Changing an antibody Fv against a PepSY domain-containing protein

Our starting design is an antibody Fv seated on a bacterial PepSY domain-containing protein. VH lies across a helix and the loop that follows it, while VL reaches toward the target's N-terminus. Every structure and binding effect here is computed, and none is measured.

The target: MSLLAKWCTLIMMTAALLGGPAQAADELGKDLTSTIALLGLPCGQVVRAKRLGDNDYLATCSNKMTYRVFVNAQGRVVAQKQ

The starting design: VH: EVQLVESGGGLVQPGGSLRLSCAASGFTIRDYFLSWVRQAPGKGLEWVSVIDPNGRTKYADSVKGRFTISRHNSKNTLYLQMNSLRAEDTAVYYCARFTEGNTVWGQGTTVTVSS VL: DIVMTQSPSFLSASVGDRVTITCRASQGISLYLAWYQQKPGKAPKLLIYAGDTLDSGVPSRFSGSGSGTEFTLTISSLQPEDFATYYCQQLDLSLVFTFGQGTKLEIK

Predicted structure:
Amino acid sequence: MSLLAKWCTLIMMTAALLGGPAQAADELGKDLTSTIALLGLPCGQVVRAKRLGDNDYLATCSNKMTYRVFVNAQGRVVAQKQ
Amino acid sequence: EVQLVESGGGLVQPGGSLRLSCAASGFTIRDYFLSWVRQAPGKGLEWVSVIDPNGRTKYADSVKGRFTISRHNSKNTLYLQMNSLRAEDTAVYYCARFTEGNTVWGQGTTVTVSS
Amino acid sequence: DIVMTQSPSFLSASVGDRVTITCRASQGISLYLAWYQQKPGKAPKLLIYAGDTLDSGVPSRFSGSGSGTEFTLTISSLQPEDFATYYCQQLDLSLVFTFGQGTKLEIK
């Protein structure tokens, strides 16, 4: 298991632990913000997050960029600019 | 084109204070993990502090309560306020942007704490 | 806190040698492991990130491997410019960065 796969697991656990959709989305947004920053991509803060599937999210950033953040076939967390 | 430039180092007496600056260019500092790392003469690298995009901060135990990391987003500048300085704080202080790949370091600024 | 221990602390080798530097974490690493090269009077330079991924512009004689608590940096054929100090670094889930104590690689 790569170190990035462990990071993705943490994001999933944070969402589950917070309960209600609004709190889960806020904590998911913070974790996605940190993830995008570690990937070296401009974002500011994630202001809206949408779950597209398991380990697959659409993040809208305060700088108006949108990223799909997901675990690729190699087990690495990546972000694709939309 | 991404650069970090530290300034504000110098000679200071024990118990004194100093503020280090780190001017960033080529990226927006609010968007990244920004960190201070120091290296005492002839010693290894020691992490000092970090601020993340959410504004969360962490400090090494050796500096907690004495040092404060902050940033000024419109100046694109990271700061380290160092209070109650001790001889063991003598080091080269680097600022760094840590990412997966493309980690950027400044050239460092020297702080000497001595009578 | 996680302690990063490098082995050896000093290594004497000749140009053309294959060398291996080991970094051991006191607890499992959850996020990020990197290797840096530092020459006297200079800032550290990133070599390897994510345990095994070569940073852009780094010569292919450098490689990283490992998992769990043990990671290695290998230089397949030492060059004169590789004599430097090498550090491993990790980031834990609490946002604390930790460096190994360093390995000084000297010419034999």
């Amino acid at each position: 298991m790569s170190l990035l796969a462990k990071w993705c697991t943490l994001i999933m656990m944070t969402a589950a632990l917070l309960g209600g959709p609004a709190q889960a989305a806020d904590e998911l947004g913070k974790d996605l913000t940190s993830t995008i920053a570690l990937l070296g991509l401009p974002c500011g803060q994630v202001v809206r997050a949408k779950r597209l599937g398991d380990n697959d999210y659409l993040a809208t950033c305060s700088n108006k960029m949108t990223y799909r953040v997901f675990v690729n076939a190699q087990g690495r967390v990546v972000a694709q600019k939309q | 084109e991404v650069q970090l430039v530290e300034s504000g180092g110098g000679l200071v007496q024990p118990g004194g204070s100093l503020r280090l600056s780190c001017a960033a260019s080529g990226f927006t500092i609010r968007d990244y993990f920004l960190s201070w790392v120091r290296q005492a003469p002839g010693k290894g690298l020691e992490w000092v502090s970090v601020i993340d995009p959410n504004g969360r901060t962490k400090y090494a135990d050796s500096v907690k309560g004495r040092f404060t990391i902050s940033r000024h987003n419109s100046k694109n500048t990271l700061y380290l306020q160092m209070n109650s300085l001790r001889a063991e704080d003598t080091a080269v202080y680097y600022c760094a942007r840590f990412t997966e790949g493309n980690t950027v370091w400044g050239q460092g600024t020297t702080v000497t704490v001595s009578s | 806190d996680i302690v990063m221990t490098q082995s050896p602390s000093f290594l004497s080798a000749s140009v053309g040698d294959r060398v291996t530097i080991t970094c051991r974490a006191s607890q499992g690493i959850s996020l990020y492991l990197a290797w840096y090269q530092q020459k006297p009077g200079k800032a550290p330079k990133l070599l390897i990130y994510a345990g095994d991924t070569l940073d852009s512009g780094v010569p292919s004689r450098f490689s990283g491997s490992g998992s769990g608590t043990e990671f290695t940096l290998t230089i397949s054929s030492l060059q004169p410019e590789d004599f430097a100090t090498y550090y491993c670094q990790q980031l834990d889930l609490s946002l604390v960065f930790t460096f190994g104590q360093g390995t000084k690689l000297e010419i034999k």

We number residues sequentially along each chain. On the target helix, VH F33 rests against S34, A37 and L38, and VH N54 and R56 hydrogen-bond to S34. VH E100 makes a main-chain hydrogen bond with target L38. VH D31, Y32 and T99 cover the target loop from G40 to G44, while VL meets target K6, W7, L10 and L38. We compare each mutant with the baseline, the best design up to that point.

1. We begin with VL L31->V, at a leucine that leans on target W7. Predicted binding is improved, and this mutant becomes the baseline. The pose moves: the valine meets target R76, VL Y32 hydrogen-bonds to the backbone of target V77, and VL L93 reaches target L3. The shorter side chain may let VL settle into a better position.

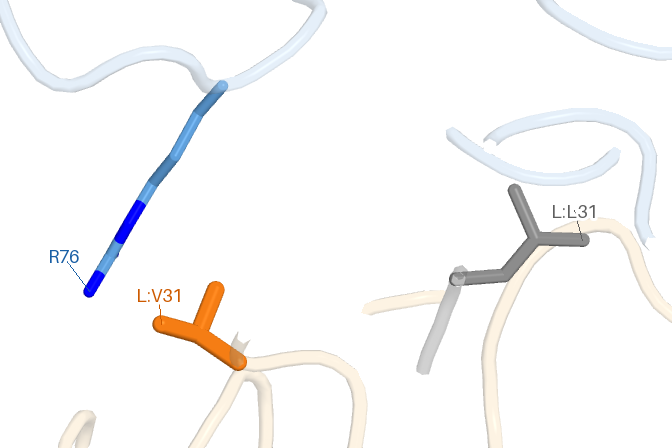
VL L31->V near target R76, with the old binder overlaid on the new pose, the old side chain gray, the new one orange and target residues blue. Dashes in these pictures mark polar contacts in a single prediction; only those that persist from model to model count as bonds in the text.

2. Next we pair VH N54->S with VL L93->D. The asparagine lies against target K30 and hydrogen-bonds to its backbone and to S34; the leucine touches target L3, L4 and L38. The pair is predicted to weaken binding, so the baseline stands. Serine still touches K30 but loses the hydrogen bonds, and aspartate only grazes target M1. Either change could be responsible.

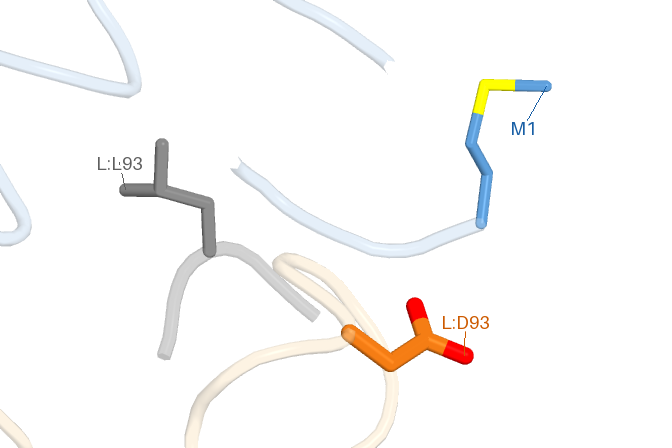
VL L93->D near target M1, with the old binder overlaid on the new pose.

3. VL D92->N removes a charge that brushes target S2 and L38. Predicted binding is unchanged, and we set the mutant aside. The asparagine only skims target M1, S2 and L3, so neither side chain seems to contribute much.

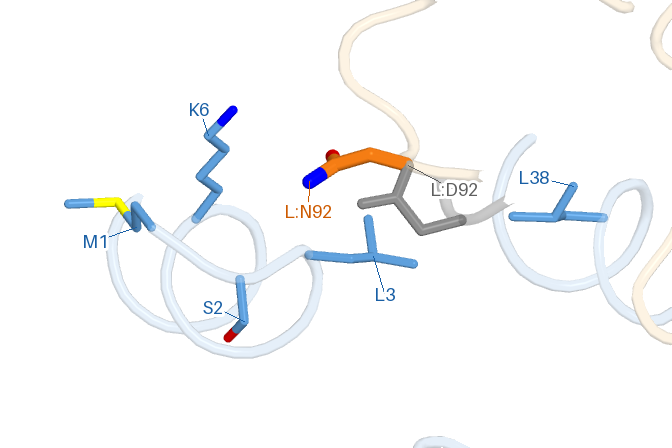
VL D92->N with target M1, S2, L3, K6 and L38.

4. Now take VL L93->D alone, replacing the leucine against target L3, L4 and L38. There is no predicted gain or loss, and the baseline stays. The aspartate has no lasting contact, but others may compensate: VH Y32 picks up target L41, VH T99 target L38, and VL D92 target S2. This points to VH N54->S as the likely cost in mutant 2.

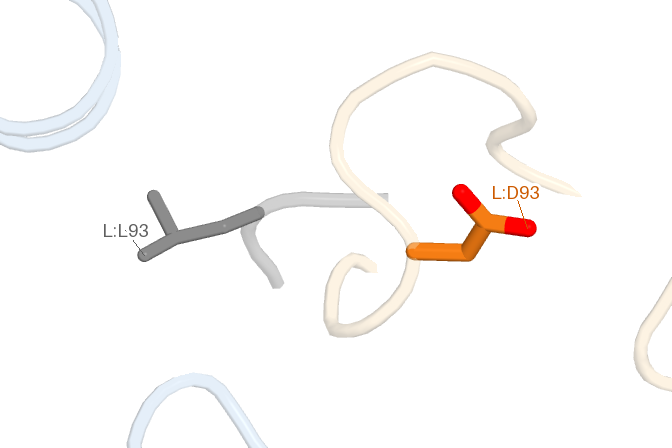
VL L93->D, with the old binder overlaid on the new pose and no target residue close enough to draw.

5. VH D52->E lengthens a side chain that just reaches target S34. This is predicted to destabilize the complex severely, and we discard it. The mutant cannot be placed reliably, so we have no new contacts to read. Perhaps there is no room for an extra methylene beside the helix.

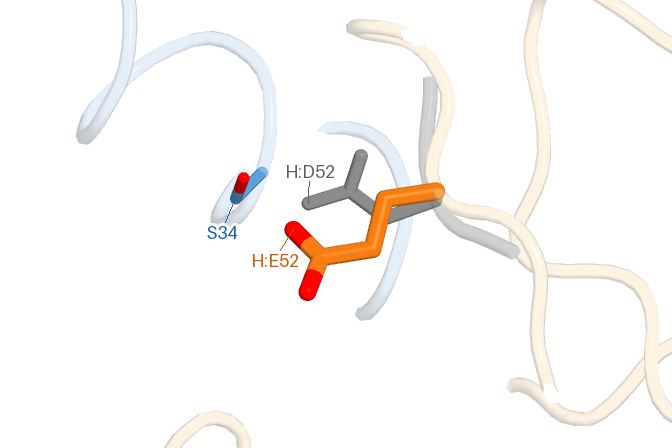
VH D52->E beside target S34.

6. Consider VL Y32->F with VL L91->F. The tyrosine touches target L4 and hydrogen-bonds to the V77 backbone, while the leucine sits on target L38. The result is a predicted loss, and neither change is kept. In a shifted pose, VL F32 has no stable contact, VL F91 hardly reaches L38, and VL L93 leaves target L3. The missing hydroxyl or the added bulk could each unseat VL.

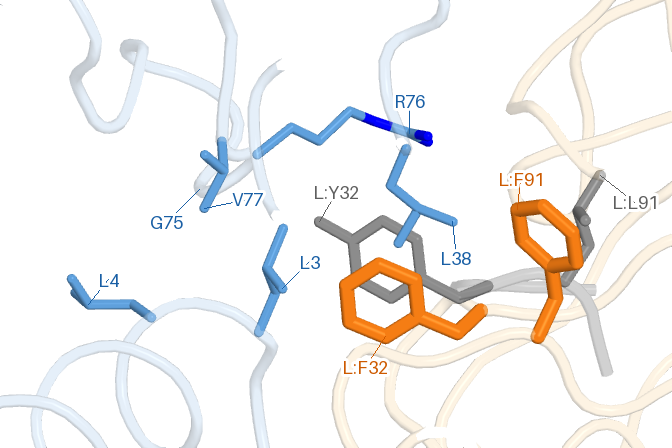
VL Y32->F and L91->F with target L3, L4, L38, R76 and V77.

7. VH T99->F alters a residue resting on target G40, and VL Y32->D replaces that same tyrosine at target L4 and V77. Predicted binding is sharply reduced, so we keep the baseline. No trustworthy pose emerges. A large ring might crowd the target loop, and aspartate cannot supply tyrosine's aromatic surface, but we cannot separate these effects.

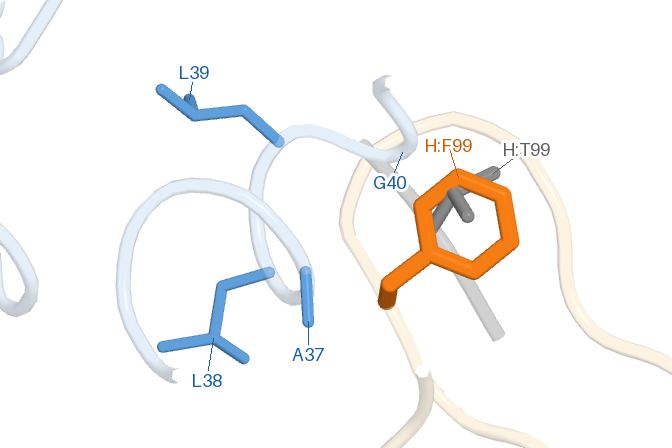
VH T99->F with target A37, L38, L39 and G40.

8. VH E100->F puts a ring on a residue whose backbone hydrogen-bonds to that of target L38. It is expected neither to help nor to hurt, and is not adopted. The bond survives, the ring lies against target L38 and L39, and VL S30 reaches target L4. Apparently the main chain matters more here than the side chain.

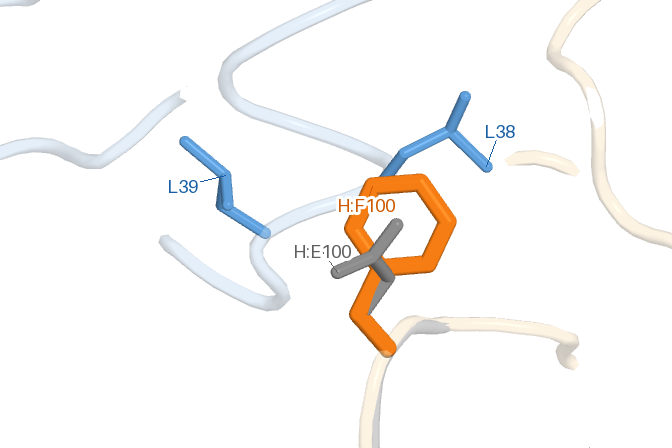
VH E100->F beside target L38 and L39.

9. In the first VH loop we combine I29->L and Y32->F. The isoleucine has no regular target contact, and the tyrosine lies on target G40. The pair is predicted to stabilize the complex and becomes our baseline. The leucine remains out of contact, while phenylalanine spreads over target A37, G40 and L41; VL Y32 loses its bond to target V77. A less polar ring plausibly suits this nonpolar patch, though the leucine could also contribute by shaping the loop.

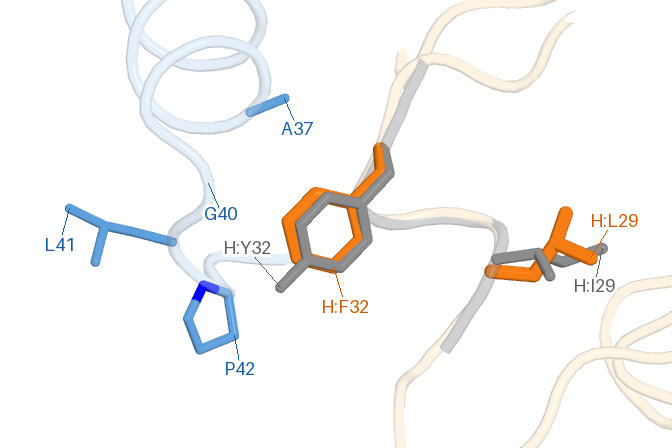
VH Y32->F and I29->L with target A37, G40, L41 and P42.

10. We turn to VH F33->Y with VL V31->D. The phenylalanine now covers target S34 and A37, and the valine grazes target R76. This combination is expected to hurt, and we leave it behind. Tyrosine adds target L38, while aspartate brushes target M1 and S2. VL Y32 also meets target L3, and VL D92 forms a salt bridge with target K6. These added contacts do not explain the loss.

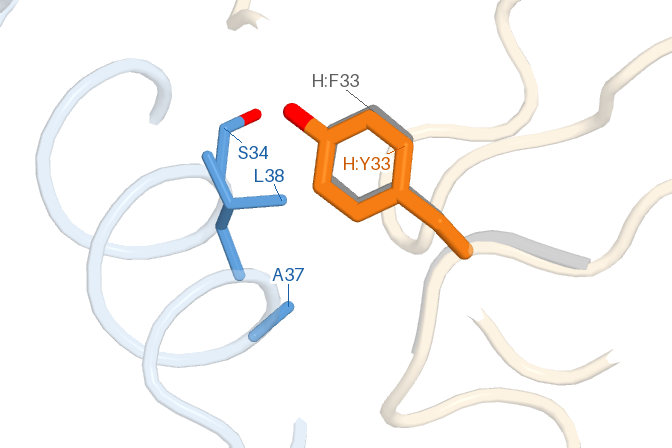
VH F33->Y with target S34, A37 and L38.

11. VL D92->N and L93->D return, this time together. In the present baseline the aspartate skims target S2, L3 and L4, and the leucine has no persistent contact. The mutant is predicted to strengthen binding, and both changes go forward. Neither new residue holds on to the target, so the contacts offer no explanation. Each change was neutral alone on an earlier baseline, suggesting that the pairing or the background matters.

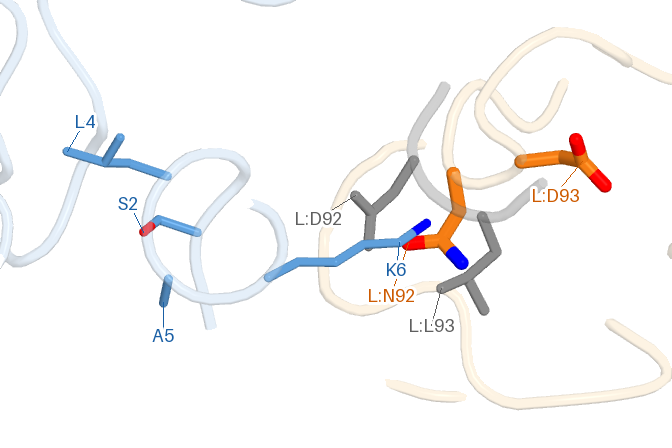
VL D92->N and L93->D with target S2, L4, A5 and K6.

12. Here VH R30->S accompanies VH E100->L. The arginine lightly touches target G44 and S62, and the glutamate has its backbone bond to target L38. Predicted binding stays about level, and the baseline holds. Serine drops out of contact, while leucine keeps the bond and nestles against target L4 and L38. Again, extra nonpolar contact at VH 100 seems to add little.

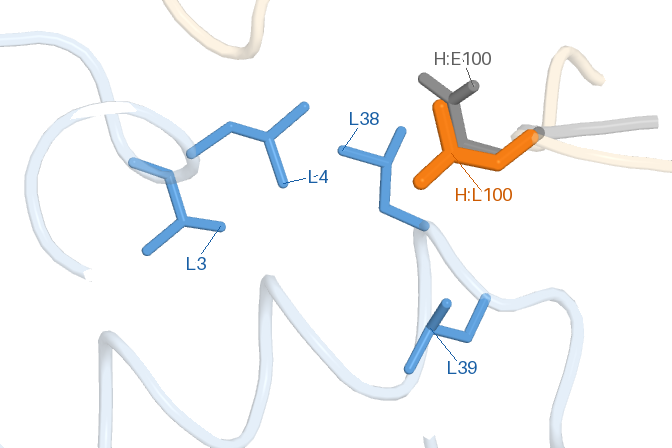
VH E100->L with target L3, L4, L38 and L39.

13. VL V31->E and S94->P change residues that currently have no consistent target contact. Predicted binding is essentially unchanged, so neither is retained. Glutamate forms a salt bridge with target R76, and proline meets target L38. The cost of stripping water from the charges may offset what these contacts offer.

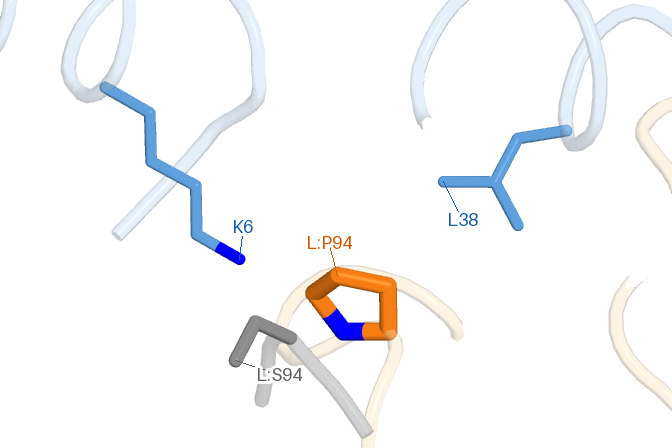
VL S94->P with target K6 and L38.

14. VL Y32->S and F97->L remove aromatic rings that touch target S2 and L38, respectively. The predicted loss is large, and the baseline keeps both rings. Serine still touches S2, but leucine falls away from L38, and VH N54 loses its hydrogen bond to target S34. VL F97 may brace the Fv against the helix, although it is never changed alone.

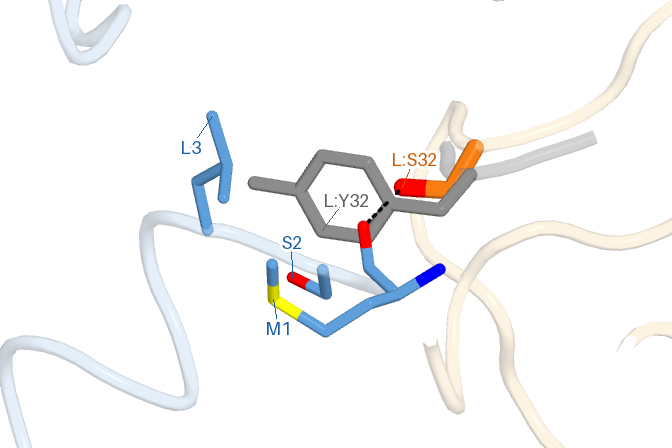
VL Y32->S with target M1, S2 and L3.

15. We combine VH N54->S, at the asparagine bonded to target K30 and S34, with VH E100->L, at the backbone link to target L38. This is predicted to weaken binding greatly, and we drop it. Leucine behaves as in mutant 12, but serine gives up the hydrogen bonds and merely brushes target Q45. Serine is the likelier cause, probably being too short to stand in for the amide.

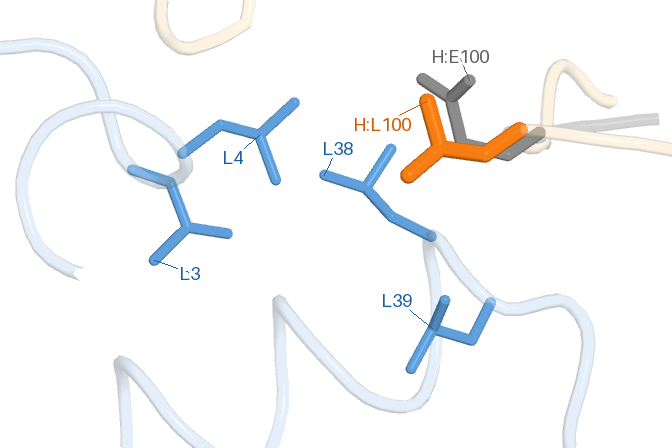
VH E100->L beside target L3, L4, L38 and L39.

16. On its own, VH R30->S trims the arginine that skirts target G44 and S62. We see no real change in predicted binding, and the baseline remains. Serine makes no lasting contact, and VH N54 gains a hydrogen bond to target Q45. The arginine appears dispensable.

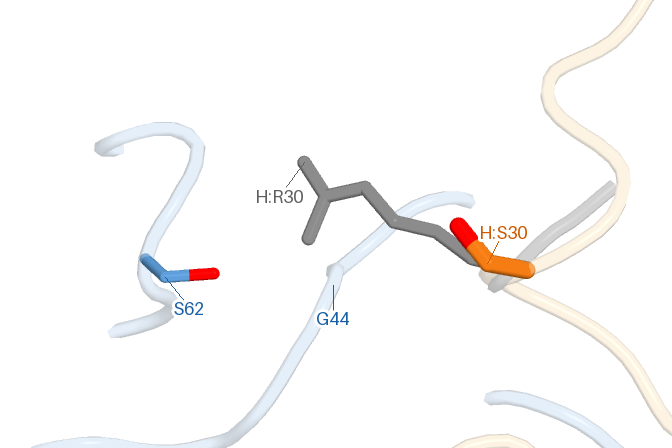
VH R30->S near target G44 and S62.

17. VL G51->A adds a methyl group at a position with no sustained target contact. It is predicted to leave the complex about as stable as before, and is not taken up. Alanine also stays clear of the target, which probably explains the tolerance.

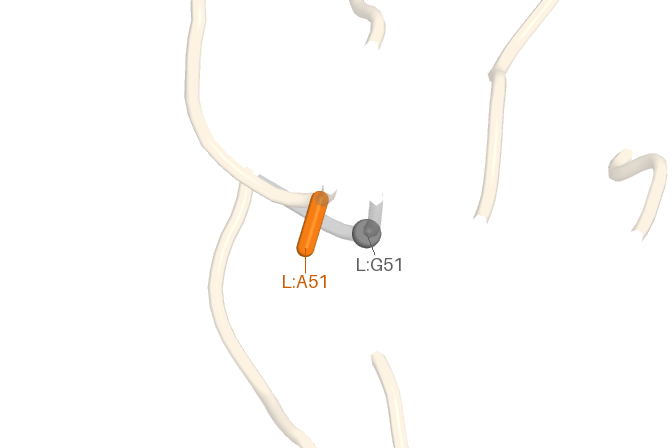
VL G51->A, with no target residue close enough to draw.

The best design overall is mutant 11, carrying VH I29->L and Y32->F with VL L31->V, D92->N and L93->D. Its predicted binding is greatly improved over the start, and its interface is modelled with confidence.

The final design: VH: EVQLVESGGGLVQPGGSLRLSCAASGFTLRDFFLSWVRQAPGKGLEWVSVIDPNGRTKYADSVKGRFTISRHNSKNTLYLQMNSLRAEDTAVYYCARFTEGNTVWGQGTTVTVSS VL: DIVMTQSPSFLSASVGDRVTITCRASQGISVYLAWYQQKPGKAPKLLIYAGDTLDSGVPSRFSGSGSGTEFTLTISSLQPEDFATYYCQQLNDSLVFTFGQGTKLEIK

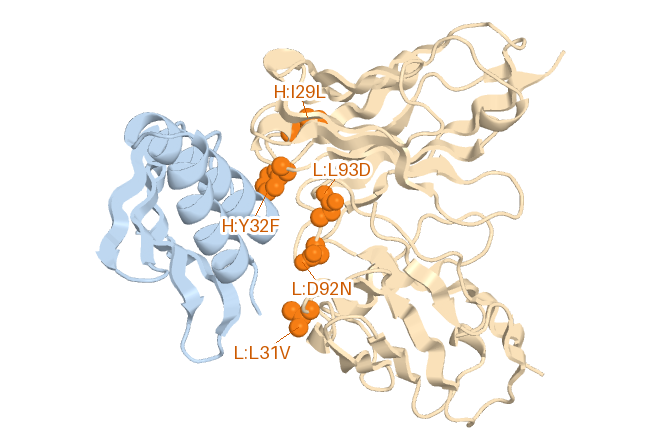
The whole final complex, with the target pale blue, the binder pale orange and side chains that differ from the start as orange spheres.

So what does this target want? The predictions favor polar contacts at one end of its helix and nonpolar cover at the other. That means an asparagine at VH 54 for target K30 and S34, supported by VH R56, and phenylalanines at VH 32 and 33 around target A37. VH D31 and the compact T99 hold the adjoining loop. Target L38 is met by the ring of VL F97 and the backbone of VH 100, where the side chain can vary. In the final model, VL D52 and T53 give target R76 an acidic partner and a hydrogen bond.

Toward the edge, the predictions favor valine over leucine at VL 31, and N92 paired with D93 in VL, though none ends up in steady contact. They argue against serine at VH 54 and glutamate at VH 52. Less certainly, because the changes come in pairs, they disfavor added bulk at VH 33, VH 99 or VL 91, aspartate at VL 31, and replacing VL Y32 or F97. Preserving the fit around the helix appears to matter more for predicted binding than collecting extra contacts.